Designing a minibinder against a bacterial DNA glycosylase

A glutamate on a β-strand of the target, a putative bacterial 3-methyladenine DNA glycosylase, placed a negative charge in the middle of the binding site, beside a valine and near an arginine. The binder was a 73-residue miniprotein. All structures and binding changes described here were computed, and none was checked by experiment.

Target sequence: MKKKTTIEVARDLLGTKLVHDTGAVKYTSLIVETEAYLGETDEAAHSYLKRRTKRTEVMFMPAGAIYMYQMHRQVLLNFITMEEGVPEAVLIRAVEPLTGISEMELNRGLKSGIEVSNGPGKLTQAMEFSMEDYGKTLFDSNIWLEKA

Starting binder sequence: QKLLEDFGGLAEIYDGVVAFMKIPGTVVLLILSKESFKKYSKNTKEYYLSRLKEFAKISKKFEKFYEKFLKYL

Backbone model:
Amino acid sequence: MKKKTTIEVARDLLGTKLVHDTGAVKYTSLIVETEAYLGETDEAAHSYLKRRTKRTEVMFMPAGAIYMYQMHRQVLLNFITMEEGVPEAVLIRAVEPLTGISEMELNRGLKSGIEVSNGPGKLTQAMEFSMEDYGKTLFDSNIWLEKA
Amino acid sequence: QKLLEDFGGLAEIYDGVVAFMKIPGTVVLLILSKESFKKYSKNTKEYYLSRLKEFAKISKKFEKFYEKFLKYL
């Protein structure tokens, strides 16, 4: 099977359905914004050296693994795209809610409409993603992707 | 101003997809594709078309892209 680049994955994720089934709530959303992290530029390498822990963690993770990143008060959802040793990933930047919308609104302090999940920390709050999801995979967990 | 913070760098039409490259970070920001755009709700479509229109006001390259993108719809 042809191996996709991280940029191709970021593009192909647009319009797919992201599912988080907590058992209590099945959240589903369409992915509307993604960002490819390529990890090999001088600027990315310099920034990554300052945050060596993040780069080191990504290097040990296989393709299809979920990498959760804590930034201040926000949790960011990333999918590892390449084999171990290649620190590339796709950040999910925004989604459009499909199911579990009332619960998403509650999670977001009763915000509604576009403001529920039109940012990387907004969508993780809305869909109940947390650091507990770190290291799960898209193939054998309660978090997965579907064609819409 | 806030639009520039969200969409820094060059914009391209690539196989029906709007892509922004963060220079100098070389991070690709993929926002819209023709095929995925059809699946989105009316409110989502309006939000992203509005953001594209604002960027078109400050970039001739993006203005031409915006006009072509509207014809796809």

That glutamate was E33. At the start, the binder's third strand paired with the target's strand through backbone hydrogen bonds, binder V28 to target A36 and binder L30 to target T34. The binder's second helix brought Y48 and R51 to E33, while its S41 and T44 hydrogen-bonded to target E96. Each design was built on, and compared with, the best sequence so far, called the parent sequence.

The first design combined V28F and Y47R. Binder V28 had paired with target A36, and Y47, in the second helix, had rested on target I114 and hydrogen-bonded to N118. With both in place, the binder was predicted to underperform the parent sequence by a wide margin. No reliable complex emerged. Arginine may have replaced the ring poorly, or phenylalanine may have crowded the paired strands.

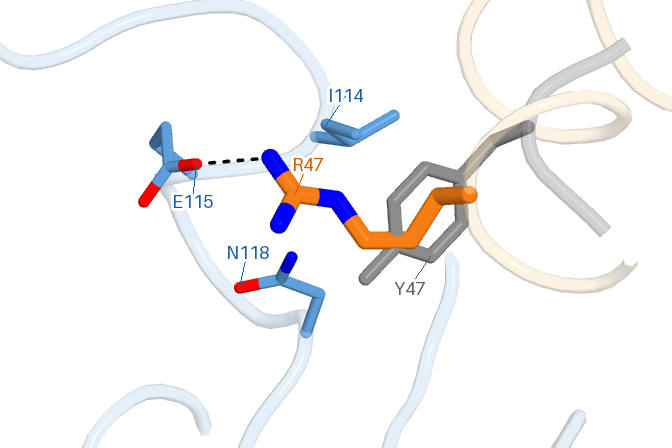
Y47R near target I114, E115 and N118, with the old side chain in gray, the new one in orange and target residues in blue. Dashes in these pictures mark polar contacts in a single prediction; the text follows the consensus of the predictions, so the two can differ.

Next came V17A and L32Y. Binder V17, in the second strand, had packed against target R11, and loop residue L32 had grazed target L14. Affinity was expected to stay about the same. Alanine only brushed R11 and tyrosine only brushed L14 and V32, suggesting that neither position bore much load.

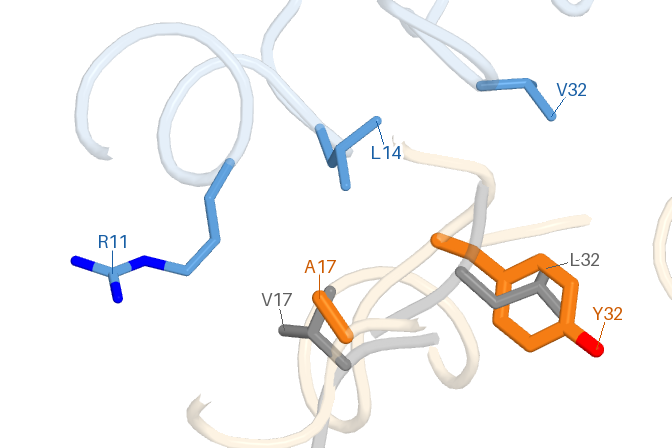
V17A and L32Y with target R11, L14 and V32.

L30D and L32F altered the third strand and the loop after it. Binder L30 had covered target A10 and R11 besides pairing with T34, whereas L32 had scarcely reached L14. The pair produced essentially unaltered binding in the prediction. Aspartate lay loosely by target L14, V32 and E33, and phenylalanine found no lasting partner. The contacts did not explain why the loss was tolerated.

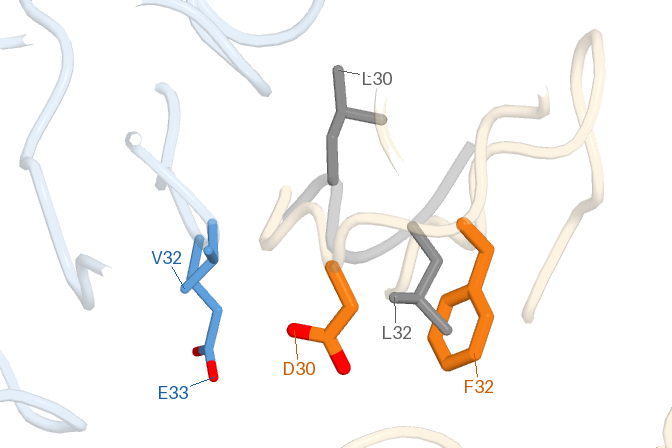
L30D and L32F near target V32 and E33, with the old binder overlaid on the new pose.

Y14H was paired with L32A. Binder Y14, in the first strand, had leaned on target R11, and L32 had its light contact with L14. This binder was predicted to outperform the parent sequence and replaced it. Histidine held no steady contact and alanine still only grazed L14. With no new contact to account for the gain, one possibility was that smaller side chains let the binder settle more easily.

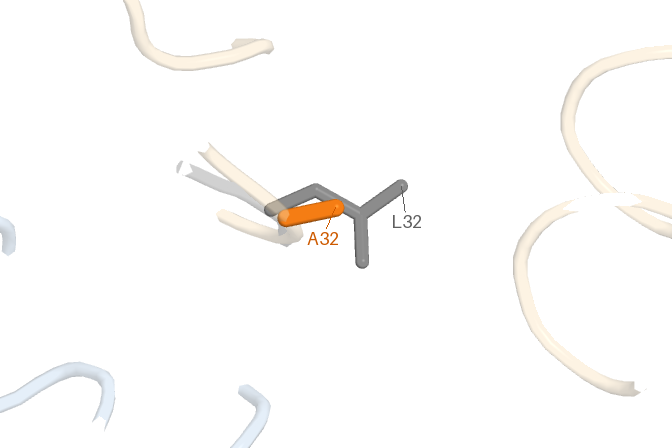
L32A, with no target residue close enough to be drawn.

D6E and Y48I followed. Binder D6 sat in a loop without a stable target contact, while Y48 had packed on target V32 and E33 and hydrogen-bonded to the latter. Predicted affinity hardly moved, so the parent sequence stayed. The new glutamate also lacked a partner, and isoleucine kept only V32. Binder Y47 lost its bond to N118, but Y40 gained one to the backbone of target G15, which perhaps helped offset the losses.

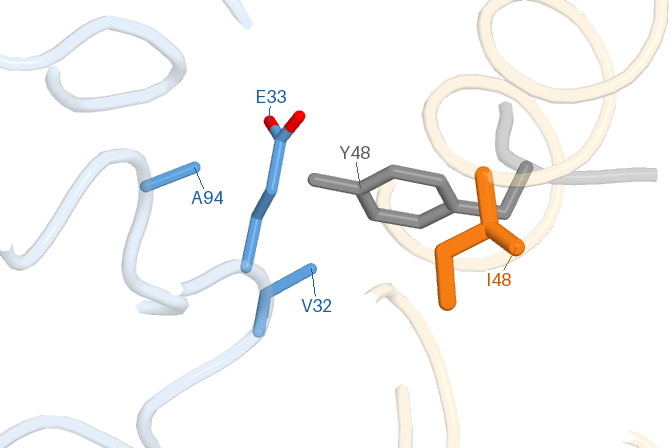
Y48I with target V32, E33 and A94.

Another design joined Y40W and Y47S. Binder Y40, in a loop, had rested on target V32, and Y47 had engaged I114 and N118. The result was far weaker predicted binding, with no dependable pose. Serine was probably too short to do the tyrosine's work, although the bulk of tryptophan could also have been responsible.

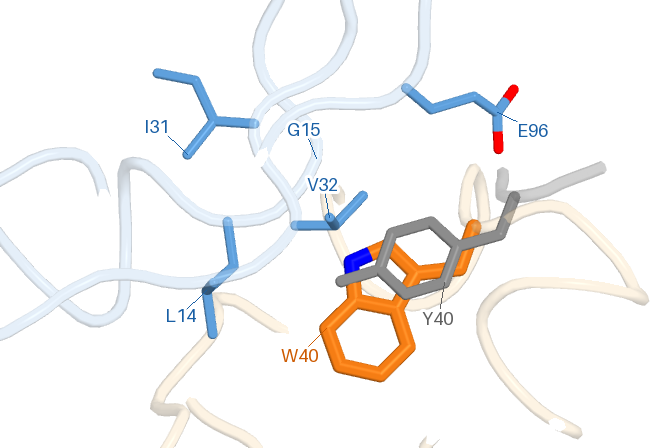
Y40W overlaid on the parent pose, with target L14, G15, I31, V32 and E96.

T26I and Y40F each removed a hydroxyl group. Binder T26, in the third strand, had formed a backbone hydrogen bond with target L38, and Y40 had packed on V32. The binder was predicted to fall far short of the parent sequence, and it could not be placed with confidence. Either hydroxyl might have mattered, but the parent's contacts offered no clear explanation.

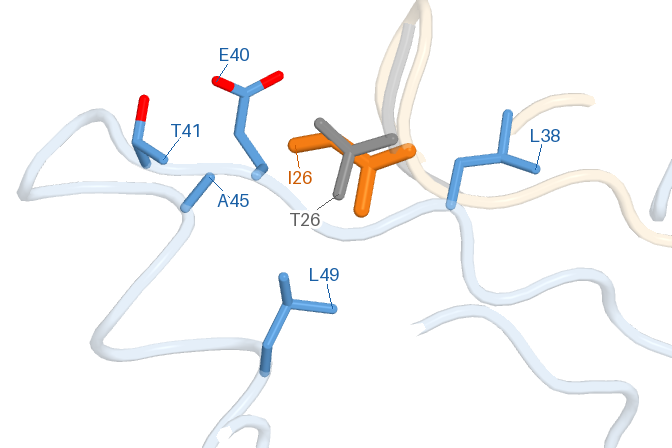
T26I with target L38, E40, T41, A45 and L49.

I31E and R51M changed two neighbors of target E33. Binder I31, in the third strand, had packed against it, and R51 had formed a salt bridge with it while lying near the like-charged target R93. Affinity was expected to drop sharply. No trustworthy pose remained, plausibly because the pair removed a positive charge from beside E33 and added a negative one.

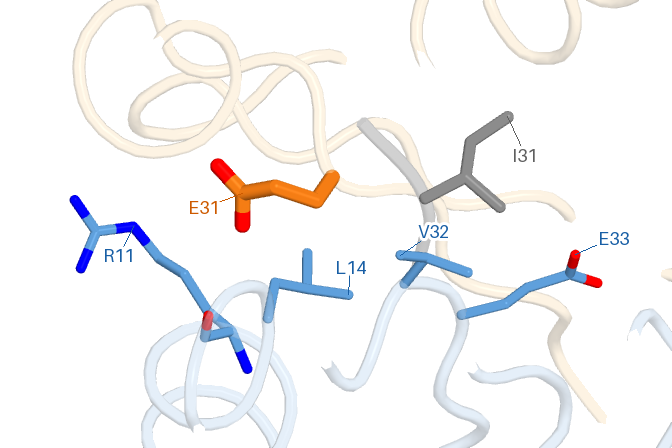
I31E overlaid on the parent pose, with target R11, L14, V32 and E33.

In the design with D6S and Y48W, the binder's D6 had been free of steady contacts, and its Y48 had lain on target V32 and E33. These mutations produced much weaker computed binding and no convincing complex. Since isoleucine had been tolerated at 48, tryptophan may have been too large, though an effect of serine could not be excluded.

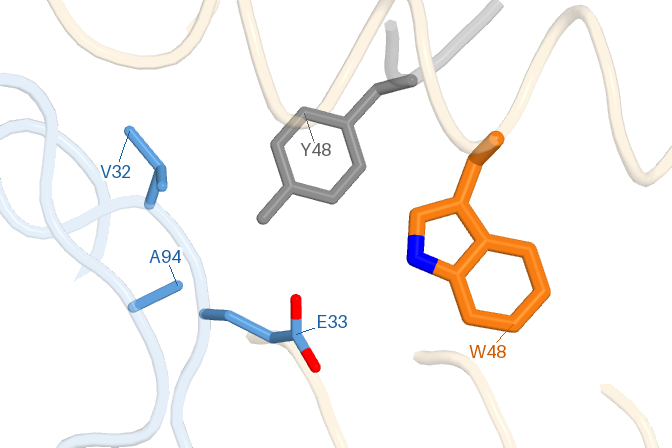
Y48W overlaid on the parent pose, with target V32, E33 and A94.

V28T was then combined with Y48I. Binder V28 had paired with target A36, and Y48 had hydrogen-bonded to E33. With these in place, the binder was predicted to surpass the parent sequence, and both were carried forward. The pose shifted. Threonine packed on target E33 and hydrogen-bonded to E35, isoleucine lost steady contact, and binder Y47 took over the bond to E33.

The strand pairing had slipped by one residue, so that binder V27 now paired with target A36 and binder L29 with T34. Because side chains alternate between the faces of a strand, such a slip gives them new surroundings. Threonine suits strands and can bond to a carboxylate, so it may have favored this arrangement, but it was never tested without Y48I.

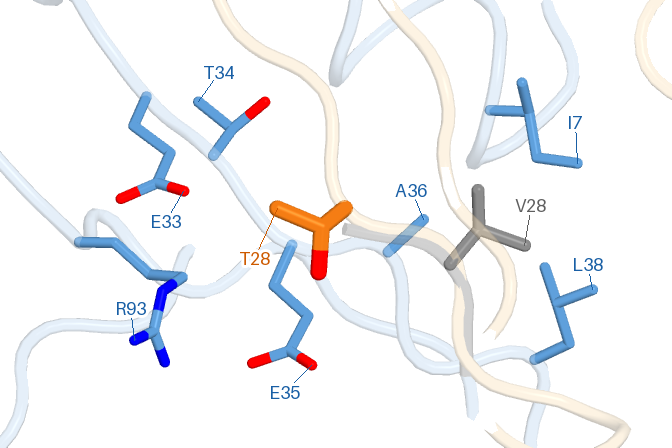
V28T with target E33, T34, E35, A36 and R93.

T26V and R51E came next. Binder T26 now packed on target E35, and R51 still formed its salt bridge to E33. Affinity was expected to decrease. Valine touched target E35 and Y37, while the new glutamate formed a salt bridge with R93 but also pressed against E33. Repulsion there probably outweighed the new attraction, although valine may have contributed.

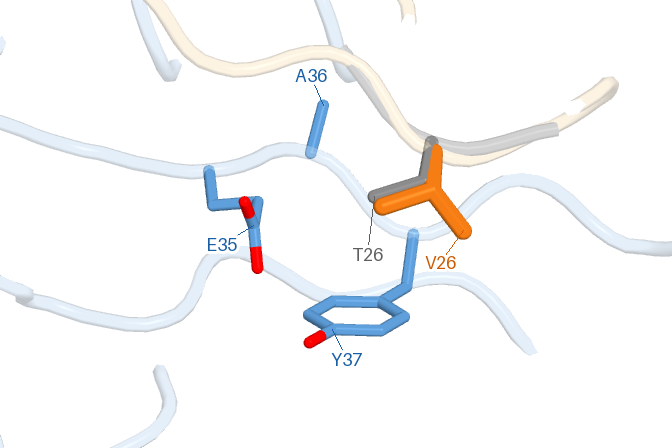
T26V with target E35, A36 and Y37.

S41R and R51Y involved both of the target's central glutamates. Binder S41, in a loop, had hydrogen-bonded to E96 through its backbone and side chain, and R51 had paired with E33. The pair produced far weaker predicted binding, and no pose was credible. The salt bridge to E33 was necessarily gone, and a long arginine likely could not copy serine's close grip, despite its complementary charge.

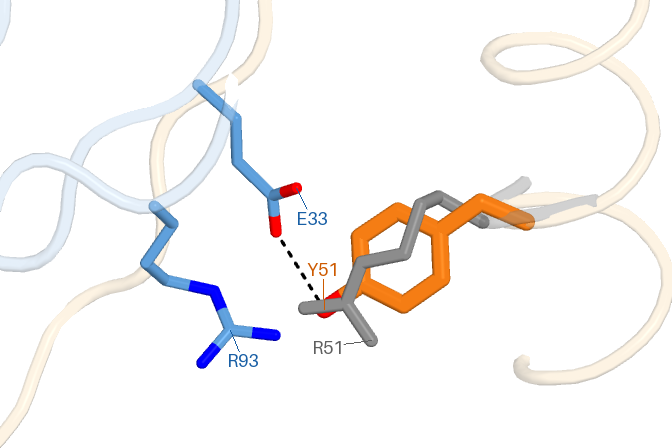
R51Y with target E33 and R93.

T26K and L29N both lay in the third strand. Binder T26 had touched target E35, and L29 had packed on A10 and R11 while pairing with T34. The binder was predicted to do far worse than the parent sequence. The pose moved, lysine found no steady partner, asparagine lay against E35, and binder V27 lost its backbone bond to A36. Asparagine, polar and a poor strand former, may have loosened the pairing.

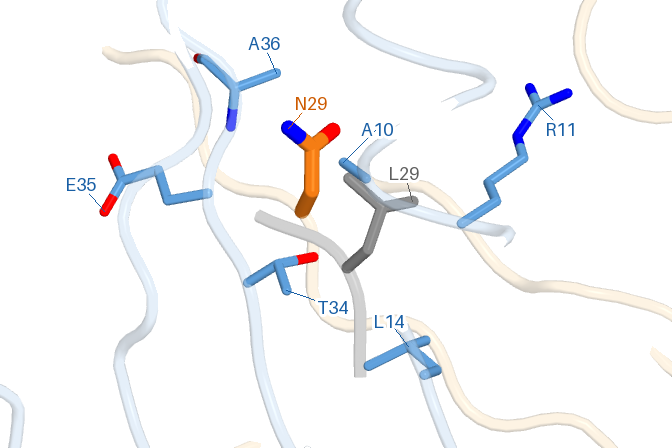
L29N with target A10, R11, L14, T34, E35 and A36.

I13Y was tried with Y40L. Binder I13, in the first strand, had no persistent target contact, and Y40 had packed on target L30, V32 and E96. Affinity was expected to increase, and this design became the parent sequence. The new tyrosine made no steady contact, leucine touched the same three residues only lightly, and binder T44 gained packing on E96. A smaller residue at 40 may have let the helix approach, though I13Y could have acted through the fold.

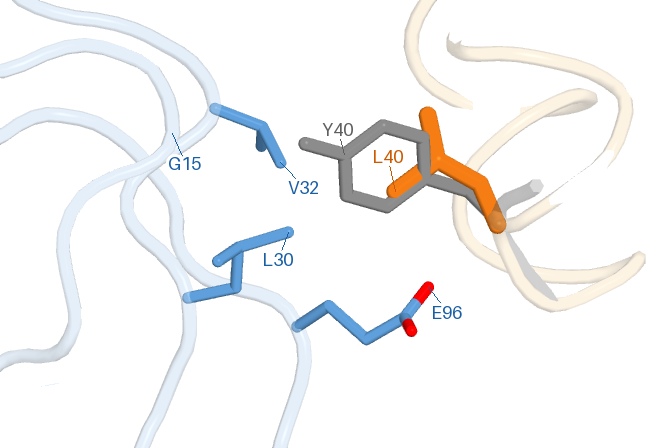
Y40L with target G15, L30, V32 and E96.

L30F and I31V returned to the third strand. Binder L30 had packed on target E33, and binder I31 had packed on L14 and V32 while forming a backbone bond with V32. The outcome was much weaker modelled binding. Phenylalanine still met E33, but valine barely reached L14 and V32, and the backbone bond was gone. Shortening this side chain may have freed the strand's end, with the larger neighbor possibly adding strain.

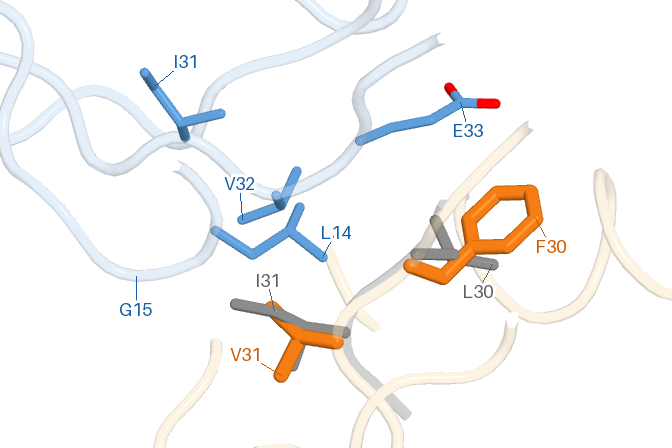
L30F and I31V with target L14, G15, I31, V32 and E33.

F7P and L40F changed two binder loops. F7 had made no lasting target contact, and L40 had skimmed target L30, V32 and E96. The binder was predicted to underperform the parent sequence badly. Proline stayed out of steady contact and phenylalanine packed on V32 and E96, while binder Y13 gained target R11 and V17 lost both R11 and L14. The ring may have tilted the binder, or proline may have distorted its loop.

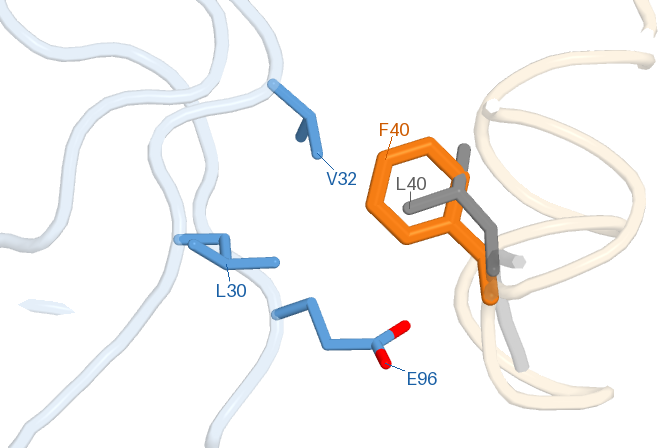
L40F with target L30, V32 and E96.

The best design overall was therefore the one that added I13Y and Y40L, retaining Y14H, L32A, V28T and Y48I. It was predicted to bind far better than the starting binder, with a confidently modelled interface.

Final binder sequence: QKLLEDFGGLAEYHDGVVAFMKIPGTVTLLIASKESFKKLSKNTKEYILSRLKEFAKISKKFEKFYEKFLKYL

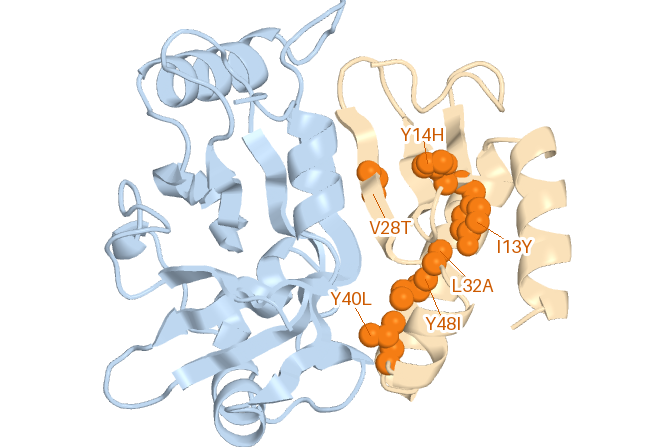
The final complex, with the target in pale blue, the binder in pale orange and side chains that differ from the start as orange spheres.

The predictions favored a binder that extended the target's sheet, with binder G25, V27, L29 and I31 bonded to the backbone of target L38, A36, T34 and V32. Hydrophobic side chains at binder 17, 29 and 31 covered the patch around target R11 and L14, and threonines at 26 and 28 lay against E35 and E33. Target E33 was best served by a positive charge and a hydrogen-bonding ring, binder R51 and Y47, and target E96 by the small hydroxyl side chains of binder S41 and T44.

The predictions also favored modest side chains at binder 32, 40 and 48. They disfavored designs that replaced T26, Y47 or R51, put asparagine at 29, shortened or charged I31, or introduced tryptophan at 40 or 48 or phenylalanine at 40. Since all mutations came in pairs, these preferences for single positions remained inferences.